User: A phenylalanine sits on a helix of the eukaryotic Sm protein F, in a site that also includes a strand and the N-terminal loop. How does this nanobody meet it?

Target: MAQLPLNPKPFLNGLTGKPVMIKLKWGMEYKGYLVSVDGYMNMQLANSEEFIDGTFTGNLGEILIRCNNVLYIRGVEDEDDGEDASMNT

Starting nanobody: EVKLVESGGGLVQPGGSLRLSCAASGSISTLDYMGWYRQTPGKQRDLVADISSSGSTNYGDSVKGRFTISRDNTKNTVYLQMNSLKPEDTAVYYCYGIDENGVLYWGQGTQVTVSS

Computed backbone of the complex, before any changes:
Amino acid sequence: MAQLPLNPKPFLNGLTGKPVMIKLKWGMEYKGYLVSVDGYMNMQLANSEEFIDGTFTGNLGEILIRCNNVLYIRGVEDEDDGEDASMNT
Amino acid sequence: EVKLVESGGGLVQPGGSLRLSCAASGSISTLDYMGWYRQTPGKQRDLVADISSSGSTNYGDSVKGRFTISRDNTKNTVYLQMNSLKPEDTAVYYCYGIDENGVLYWGQGTQVTVSS
């Protein structure tokens, strides 16, 4: 079993259906539910929210994020991101 | 924040060798996993190789025996030695890393072209 190390495809598949935060190389961040990941690792988000420099800038609904623009992606906790969101307080 | 910076790509003749490097900056923590994907134009991304912080390696079938992944944990740097290169290895090679908090990072990619 050489599958203990994760590679990005199983990693992203494990986040499907869950809330994620994606930061783009240009600094924009998107929070939403990961609906699907294609074979080019482009990601479809639902109920997405845009943040620029940590500031909420709008709800975008359903969006497609091209993998080549992504700086990082992480899951957020099921209990409403696991920590208080600084943007609301 | 962690950023991944690739280097070492270029143009090489079939049968040649290249060594890619990818360094993580902005973090002193050892990444749990580091590795390489590649993307050939018009095709999906393929796993090339990855390596855990303990040194466990995994390779894609098409590169086994020709490529060797290694890492330097003190520098958070991963290396890919590519030998016996073939035209089918032509692709953009993307470094990735996964940290202890489950964050996946992507590099910007480095072009490798194998052509006579």
């Amino acid at each position: 079993m050489a599958q203990l190390p994760l590679n990005p495809k199983p990693f992203l598949n494990g986040l499907t259906g869950k809330p994620v935060m994606i930061k783009l190389k240009w600094g924009m961040e998107y929070k939403g539910y990961l609906v699907s990941v294609d074979g080019y690792m482009n990601m479809q988000l639902a109920n997405s929210e845009e943040f620029i420099d940590g500031t909420f800038t709008g709800n975008l609904g359903e969006i497609l994020i091209r993998c080549n623009n992504v700086l990082y992606i992480r899951g957020v906790e099921d209990e409403d991101d696991g920590e208080d969101a600084s943007m609301n307080t | 924040e962690v950023k991944l910076v690739e280097s070492g790509g270029g143009l090489v003749q079939p049968g040649g060798s290249l060594r890619l490097s990818c360094a993580a900056s902005g973090s002193i923590s050892t990444l749990d996993y580091m590795g390489w994907y590649r993307q050939t134009p018009g095709k999906q991304r393929d796993l090339v190789a990855d390596i855990s912080s303990s040194g466990s390696t995994n390779y894609g079938d098409s590169v086994k025996g020709r490529f060797t992944i290694s890492r330097d944990n003190t520098k958070n740097t991963v290396y890919l030695q590519m030998n016996s290169l073939k035209p089918e290895d032509t692709a953009v090679y993307y470094c990735y890393g996964i940290d202890e908090n489950g964050v996946l990072y992507w590099g910007q990619g480095t072009q490798v072209t194998v052509s006579s």

Reply: All structures and binding effects here are computed predictions, not laboratory measurements. Numbering is sequential along each chain, with no antibody scheme. That phenylalanine, target Phe11, touches Ile98 and Leu104 in the binder's CDR3. Binder Leu104 and Trp106 form backbone hydrogen bonds with target strand residues Ile73 and Leu71, respectively.

User: How would binding shift if the binder took on Tyr96 to Lys, Ile98 to Tyr, Val103 to Leu and Leu104 to Ile?

Reply: It would likely weaken greatly, so the parent sequence, meaning the best design so far, stays. The original CDR3 residues cover the target's helix and strand, including Pro8, Phe11 and Ile73. The variant cannot be placed reliably, and no single mutation can be blamed.

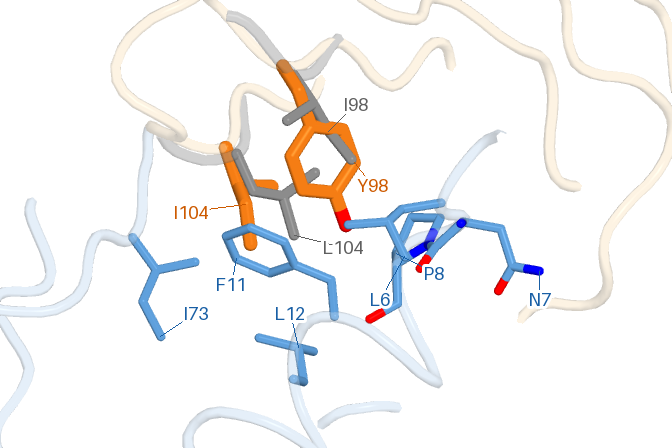
Leu104 to Ile and Ile98 to Tyr are overlaid on the parent's pose near target Pro8, Phe11 and Ile73, with old side chains gray, new ones orange and target residues blue. The close-ups each come from a single predicted structure, whose polar contacts are dashed; the text follows the consensus of the predictions, so the two can differ.

User: Does Tyr33 to Leu strengthen the binder's hold?

Reply: Yes, predicted binding strengthens, and this variant becomes the parent sequence. In CDR1, the tyrosine rests against target Pro5, while leucine reaches both Pro5 and Asn7. The smaller side chain may fit this loop better, although binder Leu104 loses its packing against target Ile73.

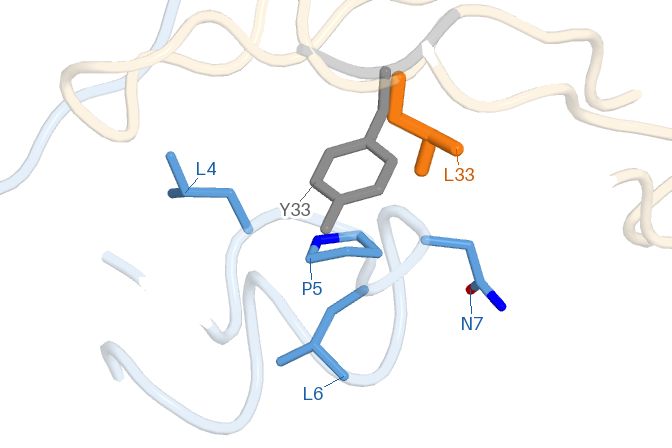
Tyr33 to Leu is shown beside target Leu4, Pro5, Leu6 and Asn7.

User: Is Thr30 to Ile a neutral change?

Reply: Yes, it is predicted to be about neutral, and it is not kept. Neither side chain at this CDR1 position stays in contact with the target.

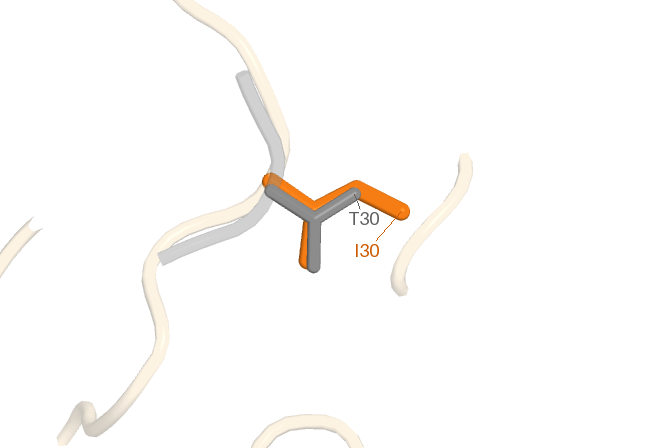
Thr30 to Ile is shown with no target residue close enough to draw.

User: How would binding shift with Asp99 to Thr?

Reply: It would probably strengthen, and the mutation is carried forward. Neither residue at this CDR3 position steadily touches the target, but binder Ile98, Leu104 and Tyr105 gain packing against target Asn7, Ile73 and Leu71, respectively. Threonine may act indirectly by changing how the loop settles.

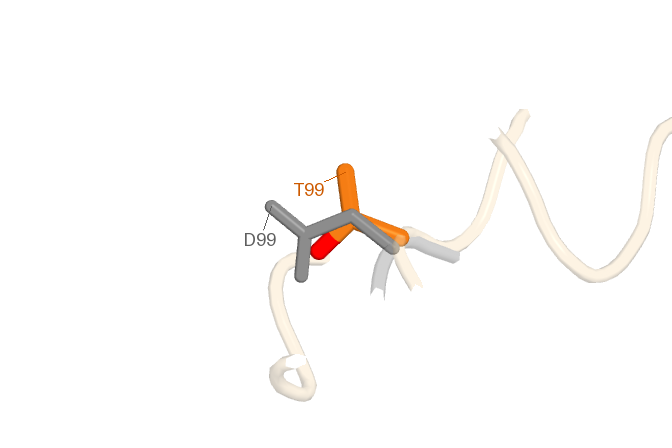
Asp99 to Thr is shown with no target residue close enough to draw.

User: Does Asp32 to Leu strengthen the hold?

Reply: No, modelled binding gets weaker, so the parent sequence stays. The CDR1 aspartate lies against target Pro5. Leucine finds no lasting contact, and binder Leu33 also leaves Pro5, suggesting that the loop shifts.

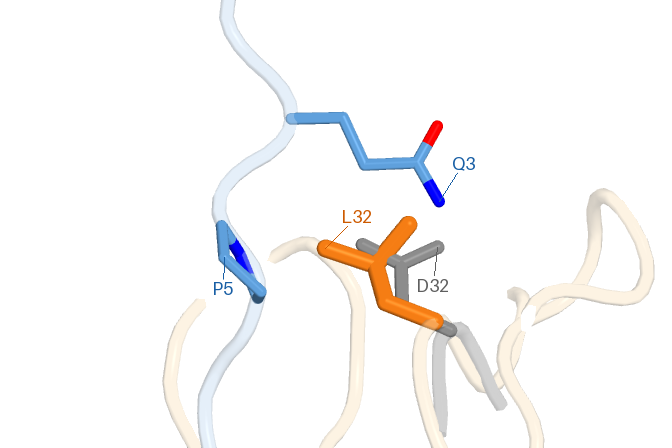
Asp32 to Leu is shown near target Gln3 and Pro5.

User: Is Leu104 to Gln neutral for binding?

Reply: No, it is predicted to be highly detrimental and is dropped. The leucine nestles among target Pro8, Phe11, Leu12 and Ile73, whereas the variant has no dependable bound arrangement. A polar amide probably suits this hydrophobic patch poorly.

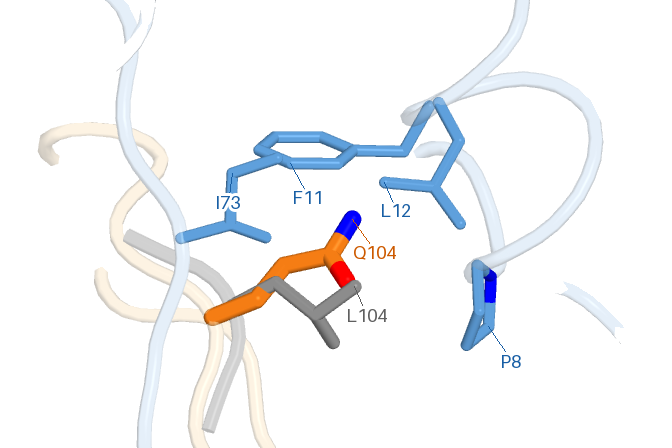
Leu104 to Gln is overlaid on the parent's pose among target Pro8, Phe11, Leu12 and Ile73.

User: How would binding respond to Leu104 to Ala?

Reply: It would likely weaken greatly, so leucine stays. The binder's placement again becomes uncertain. Alanine is nonpolar but short, which suggests that the same patch needs filling as well as hydrophobic character.

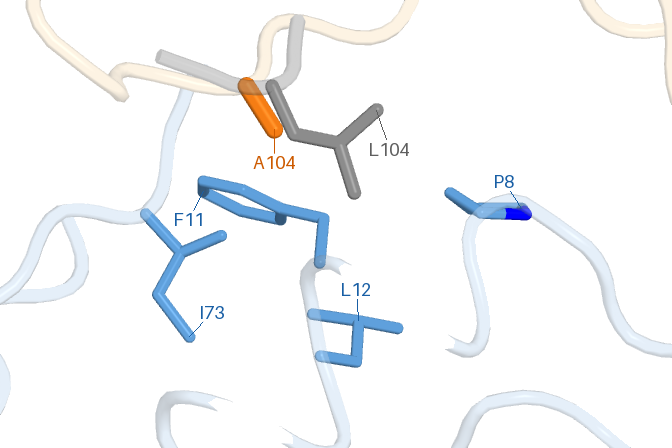
Leu104 to Ala is shown with target Pro8, Phe11, Leu12 and Ile73.

User: Do Asp32 to Leu, Leu33 to Gln, Ser54 to Gly and Gly102 to Tyr together strengthen the hold?

Reply: Yes, predicted binding strengthens, and all four enter the parent sequence. In CDR3, Gly102 only grazes the target, while tyrosine spreads across target Gln3, Leu4, Leu6 and Phe11. Binder residues 32 and 33 move from target Pro5 to Leu6, and residue 54, in CDR2, still makes no steady contact.

Hydrogen bonds rearrange too. Binder Asp50 replaces Tyr37 as partner to target Asn7, binder Tyr96 bonds to the target's Leu6 backbone, and binder Arg45 loses its bond to target Gly39. The new ring plausibly helps, but this variant does not isolate it. Leu32, unfavorable alone, is tolerated in this company.

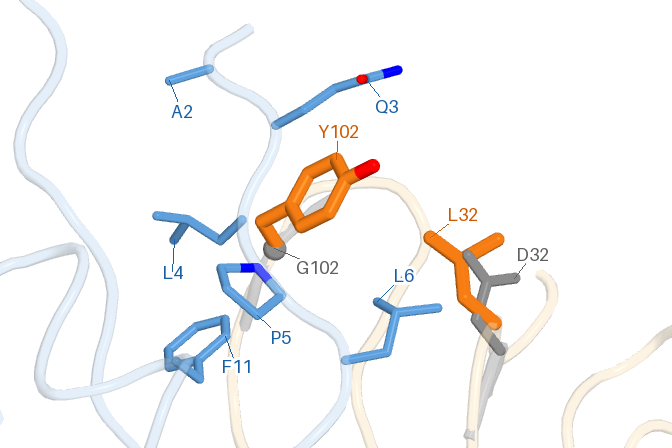
Gly102 to Tyr and Asp32 to Leu are shown with target Gln3, Leu4, Pro5, Leu6 and Phe11.

User: Is Thr30 to Ile neutral in this parent sequence?

Reply: Yes, expected binding stays roughly where it was, and threonine remains. Neither residue engages the target consistently.

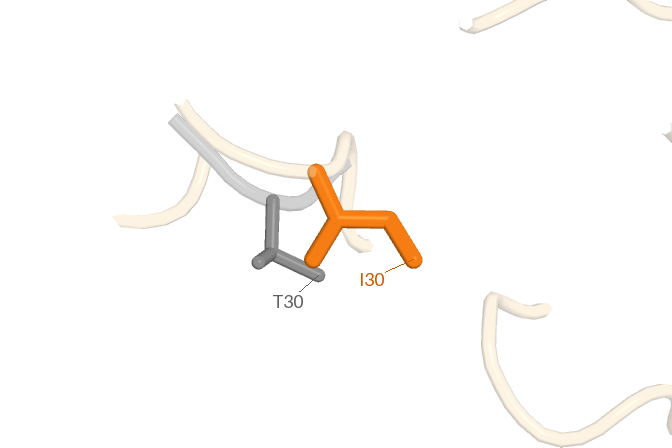
Thr30 to Ile appears with no target residue in drawing range.

User: How would binding shift with Tyr96 to Met, Tyr102 to Asp, Leu104 to Asn and Tyr105 to His?

Reply: It would likely weaken greatly, and the variant is set aside. The parent's residues contact target Leu6, Pro8, Phe11 and Tyr72, among others, while the variant yields no trustworthy pose. Polar replacements over a hydrophobic surface are a plausible cause, particularly at binder position 104.

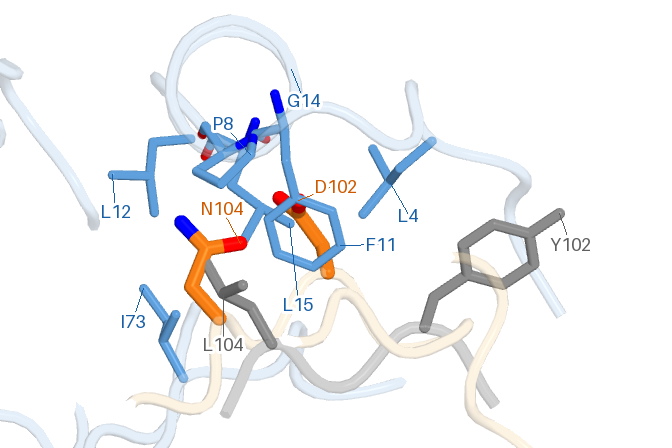
Tyr102 to Asp and Leu104 to Asn are overlaid on the parent's pose near target Leu4, Phe11, Leu12 and Ile73.

User: Do Asp50 to Leu, Tyr96 to Leu and Val103 to Trp strengthen the hold?

Reply: No, computed binding gets much weaker, so none is kept. Binder Leu50, in CDR2, trades a hydrogen bond to target Asn7 for packing, and binder Leu96 cannot make the tyrosine's bond to the target's Leu6 backbone. Binder Trp103 touches target Tyr72 and Arg74, as valine does. Binder Leu32 and Tyr102 also lose contacts with the N-terminal loop, and new ones elsewhere apparently fail to compensate.

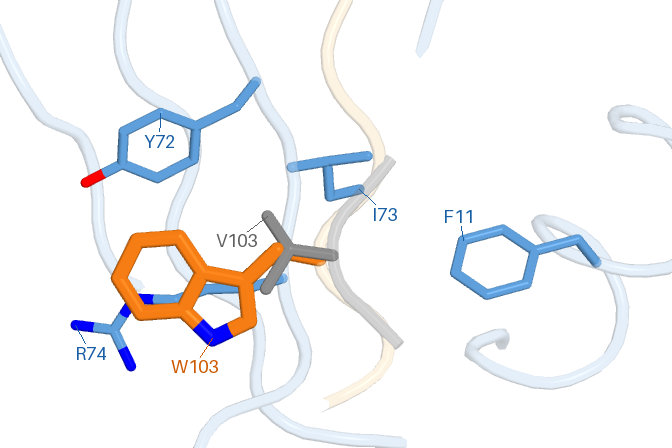
Val103 to Trp is shown with target Phe11, Tyr72, Ile73 and Arg74.

User: Is combining Ile98 to Phe, Tyr102 to Ile, Leu104 to Gly and Tyr105 to Asn neutral?

Reply: No, it is predicted to be very detrimental, and the parent sequence stands. Binder Ile98, Tyr102 and Leu104 all touch target Phe11, and the variant has no reliable placement. Removing the Leu104 side chain could be enough, judging by alanine, though the other mutations may contribute.

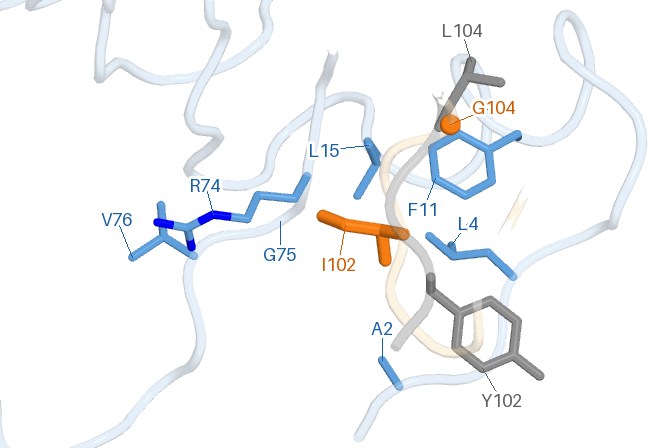
Tyr102 to Ile and Leu104 to Gly are overlaid on the parent's pose near target Leu4, Phe11, Leu15 and Arg74.

User: How would binding change with Gln33 to Tyr, Tyr96 to Leu and Ile98 to Phe?

Reply: It would likely weaken greatly, so these are dropped. Binder Tyr33 adds contact with target Asn7 and Pro8, but binder residues 32 and 98 leave target Leu6. The hydrogen bonds from binder positions 50 and 96 also vanish. The bulkier rings may displace the target's loop.

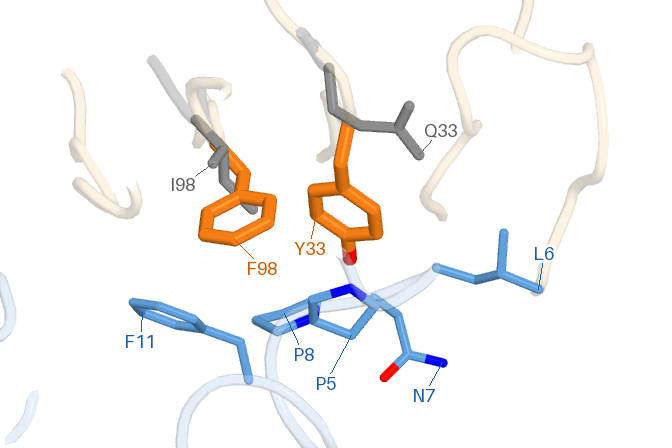
Gln33 to Tyr and Ile98 to Phe are shown with target Leu6, Asn7, Pro8 and Phe11.

User: Do Leu31 to Phe, Tyr96 to Ser and Glu100 to Ser strengthen the hold?

Reply: Yes, predicted binding strengthens, making this the parent sequence. Binder Ser96 gives up the bond to target Leu6 and only brushes Pro8, while binder positions 31 and 100 have no steady contact before or after. Binder Gly42 gains a backbone hydrogen bond to target Tyr40, and binder Ile98 reaches target Asn7. However, binder Tyr37 leaves target Met41, and binder Arg45 nears the similarly charged target Lys25. These contacts do not clearly explain the gain.

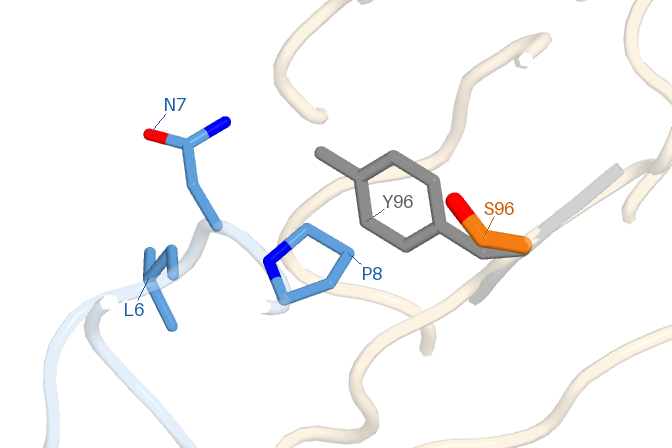
Tyr96 to Ser is shown beside target Leu6, Asn7 and Pro8.

User: Are Leu32 to Phe, Tyr102 to Gln and Tyr105 to Arg neutral together?

Reply: No, they are predicted to be detrimental and are not kept. Binder positions 32 and 105 retain their partners, target Leu6 and Tyr72. Binder Gln102 bonds to the target's Leu4 backbone but loses the ring's packing against Leu6 and Phe11, possibly the main cost. Binder Gly107 also loses its bond to target Lys25.

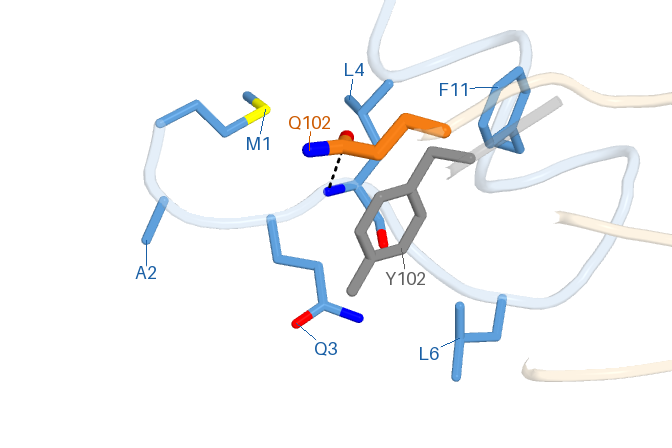
Tyr102 to Gln is shown with target Gln3, Leu4, Leu6 and Phe11.

User: How would binding shift with Leu32 to Asp, Gln33 to Tyr and Gly54 to Ser?

Reply: It would likely weaken, so the parent sequence stays. With these starting residues restored, binder Asp32 leaves target Leu6. Binder Tyr33 extends over target Asn7 and Pro8, while binder Asp50 loses its bond to Asn7. Binder Tyr102 is still present, so these positions appear to matter as a group alongside it.

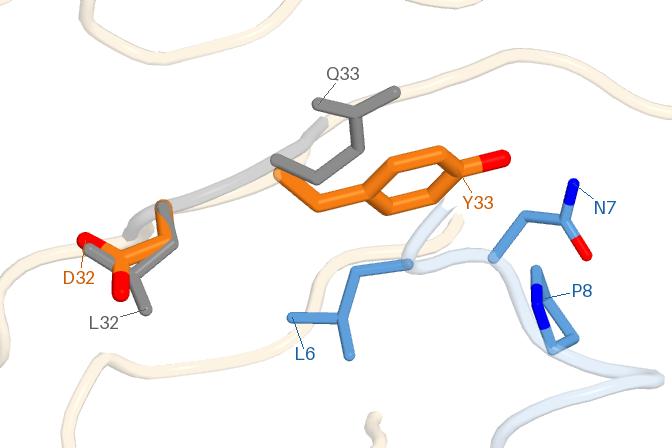
Gln33 to Tyr and Leu32 to Asp are shown near target Leu6, Asn7 and Pro8.

User: Which design is best overall?

Reply: The current parent sequence, predicted to bind far better than the start. It carries Leu31 to Phe, Asp32 to Leu, Tyr33 to Gln, Ser54 to Gly, Tyr96 to Ser, Asp99 to Thr, Glu100 to Ser and Gly102 to Tyr.

Final nanobody: EVKLVESGGGLVQPGGSLRLSCAASGSISTFLQMGWYRQTPGKQRDLVADISSGGSTNYGDSVKGRFTISRDNTKNTVYLQMNSLKPEDTAVYYCSGITSNYVLYWGQGTQVTVSS

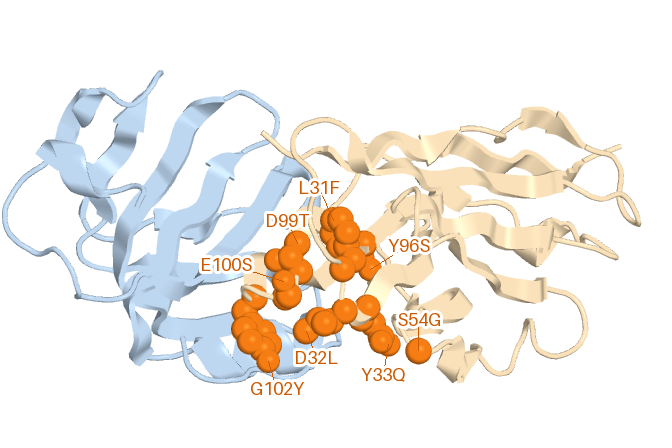
The whole final complex shows the target in pale blue, the binder in pale orange and side chains that differ from the start as orange spheres.

User: What does this target want from a binder?

Reply: The predictions favor hydrophobic cover around target Phe11. The clearest evidence is for leucine at binder position 104, while combined mutations support an aromatic ring at 102 and isoleucine at 98. Binder Leu104 and Trp106 keep their backbone bonds to the target's strand. Along the N-terminal loop, the favored arrangement has binder Leu32 and Gln33 against target Leu6, with binder Asp50 hydrogen bonding to target Asn7. Threonine is preferred over aspartate at binder position 99, and tyrosine at 96 is dispensable in at least one combination.

The predictions argue against small or polar residues at binder position 104. Less certainly, they disfavor losing the ring at 102, placing bulky rings at 33 and 98, or making position 50 hydrophobic.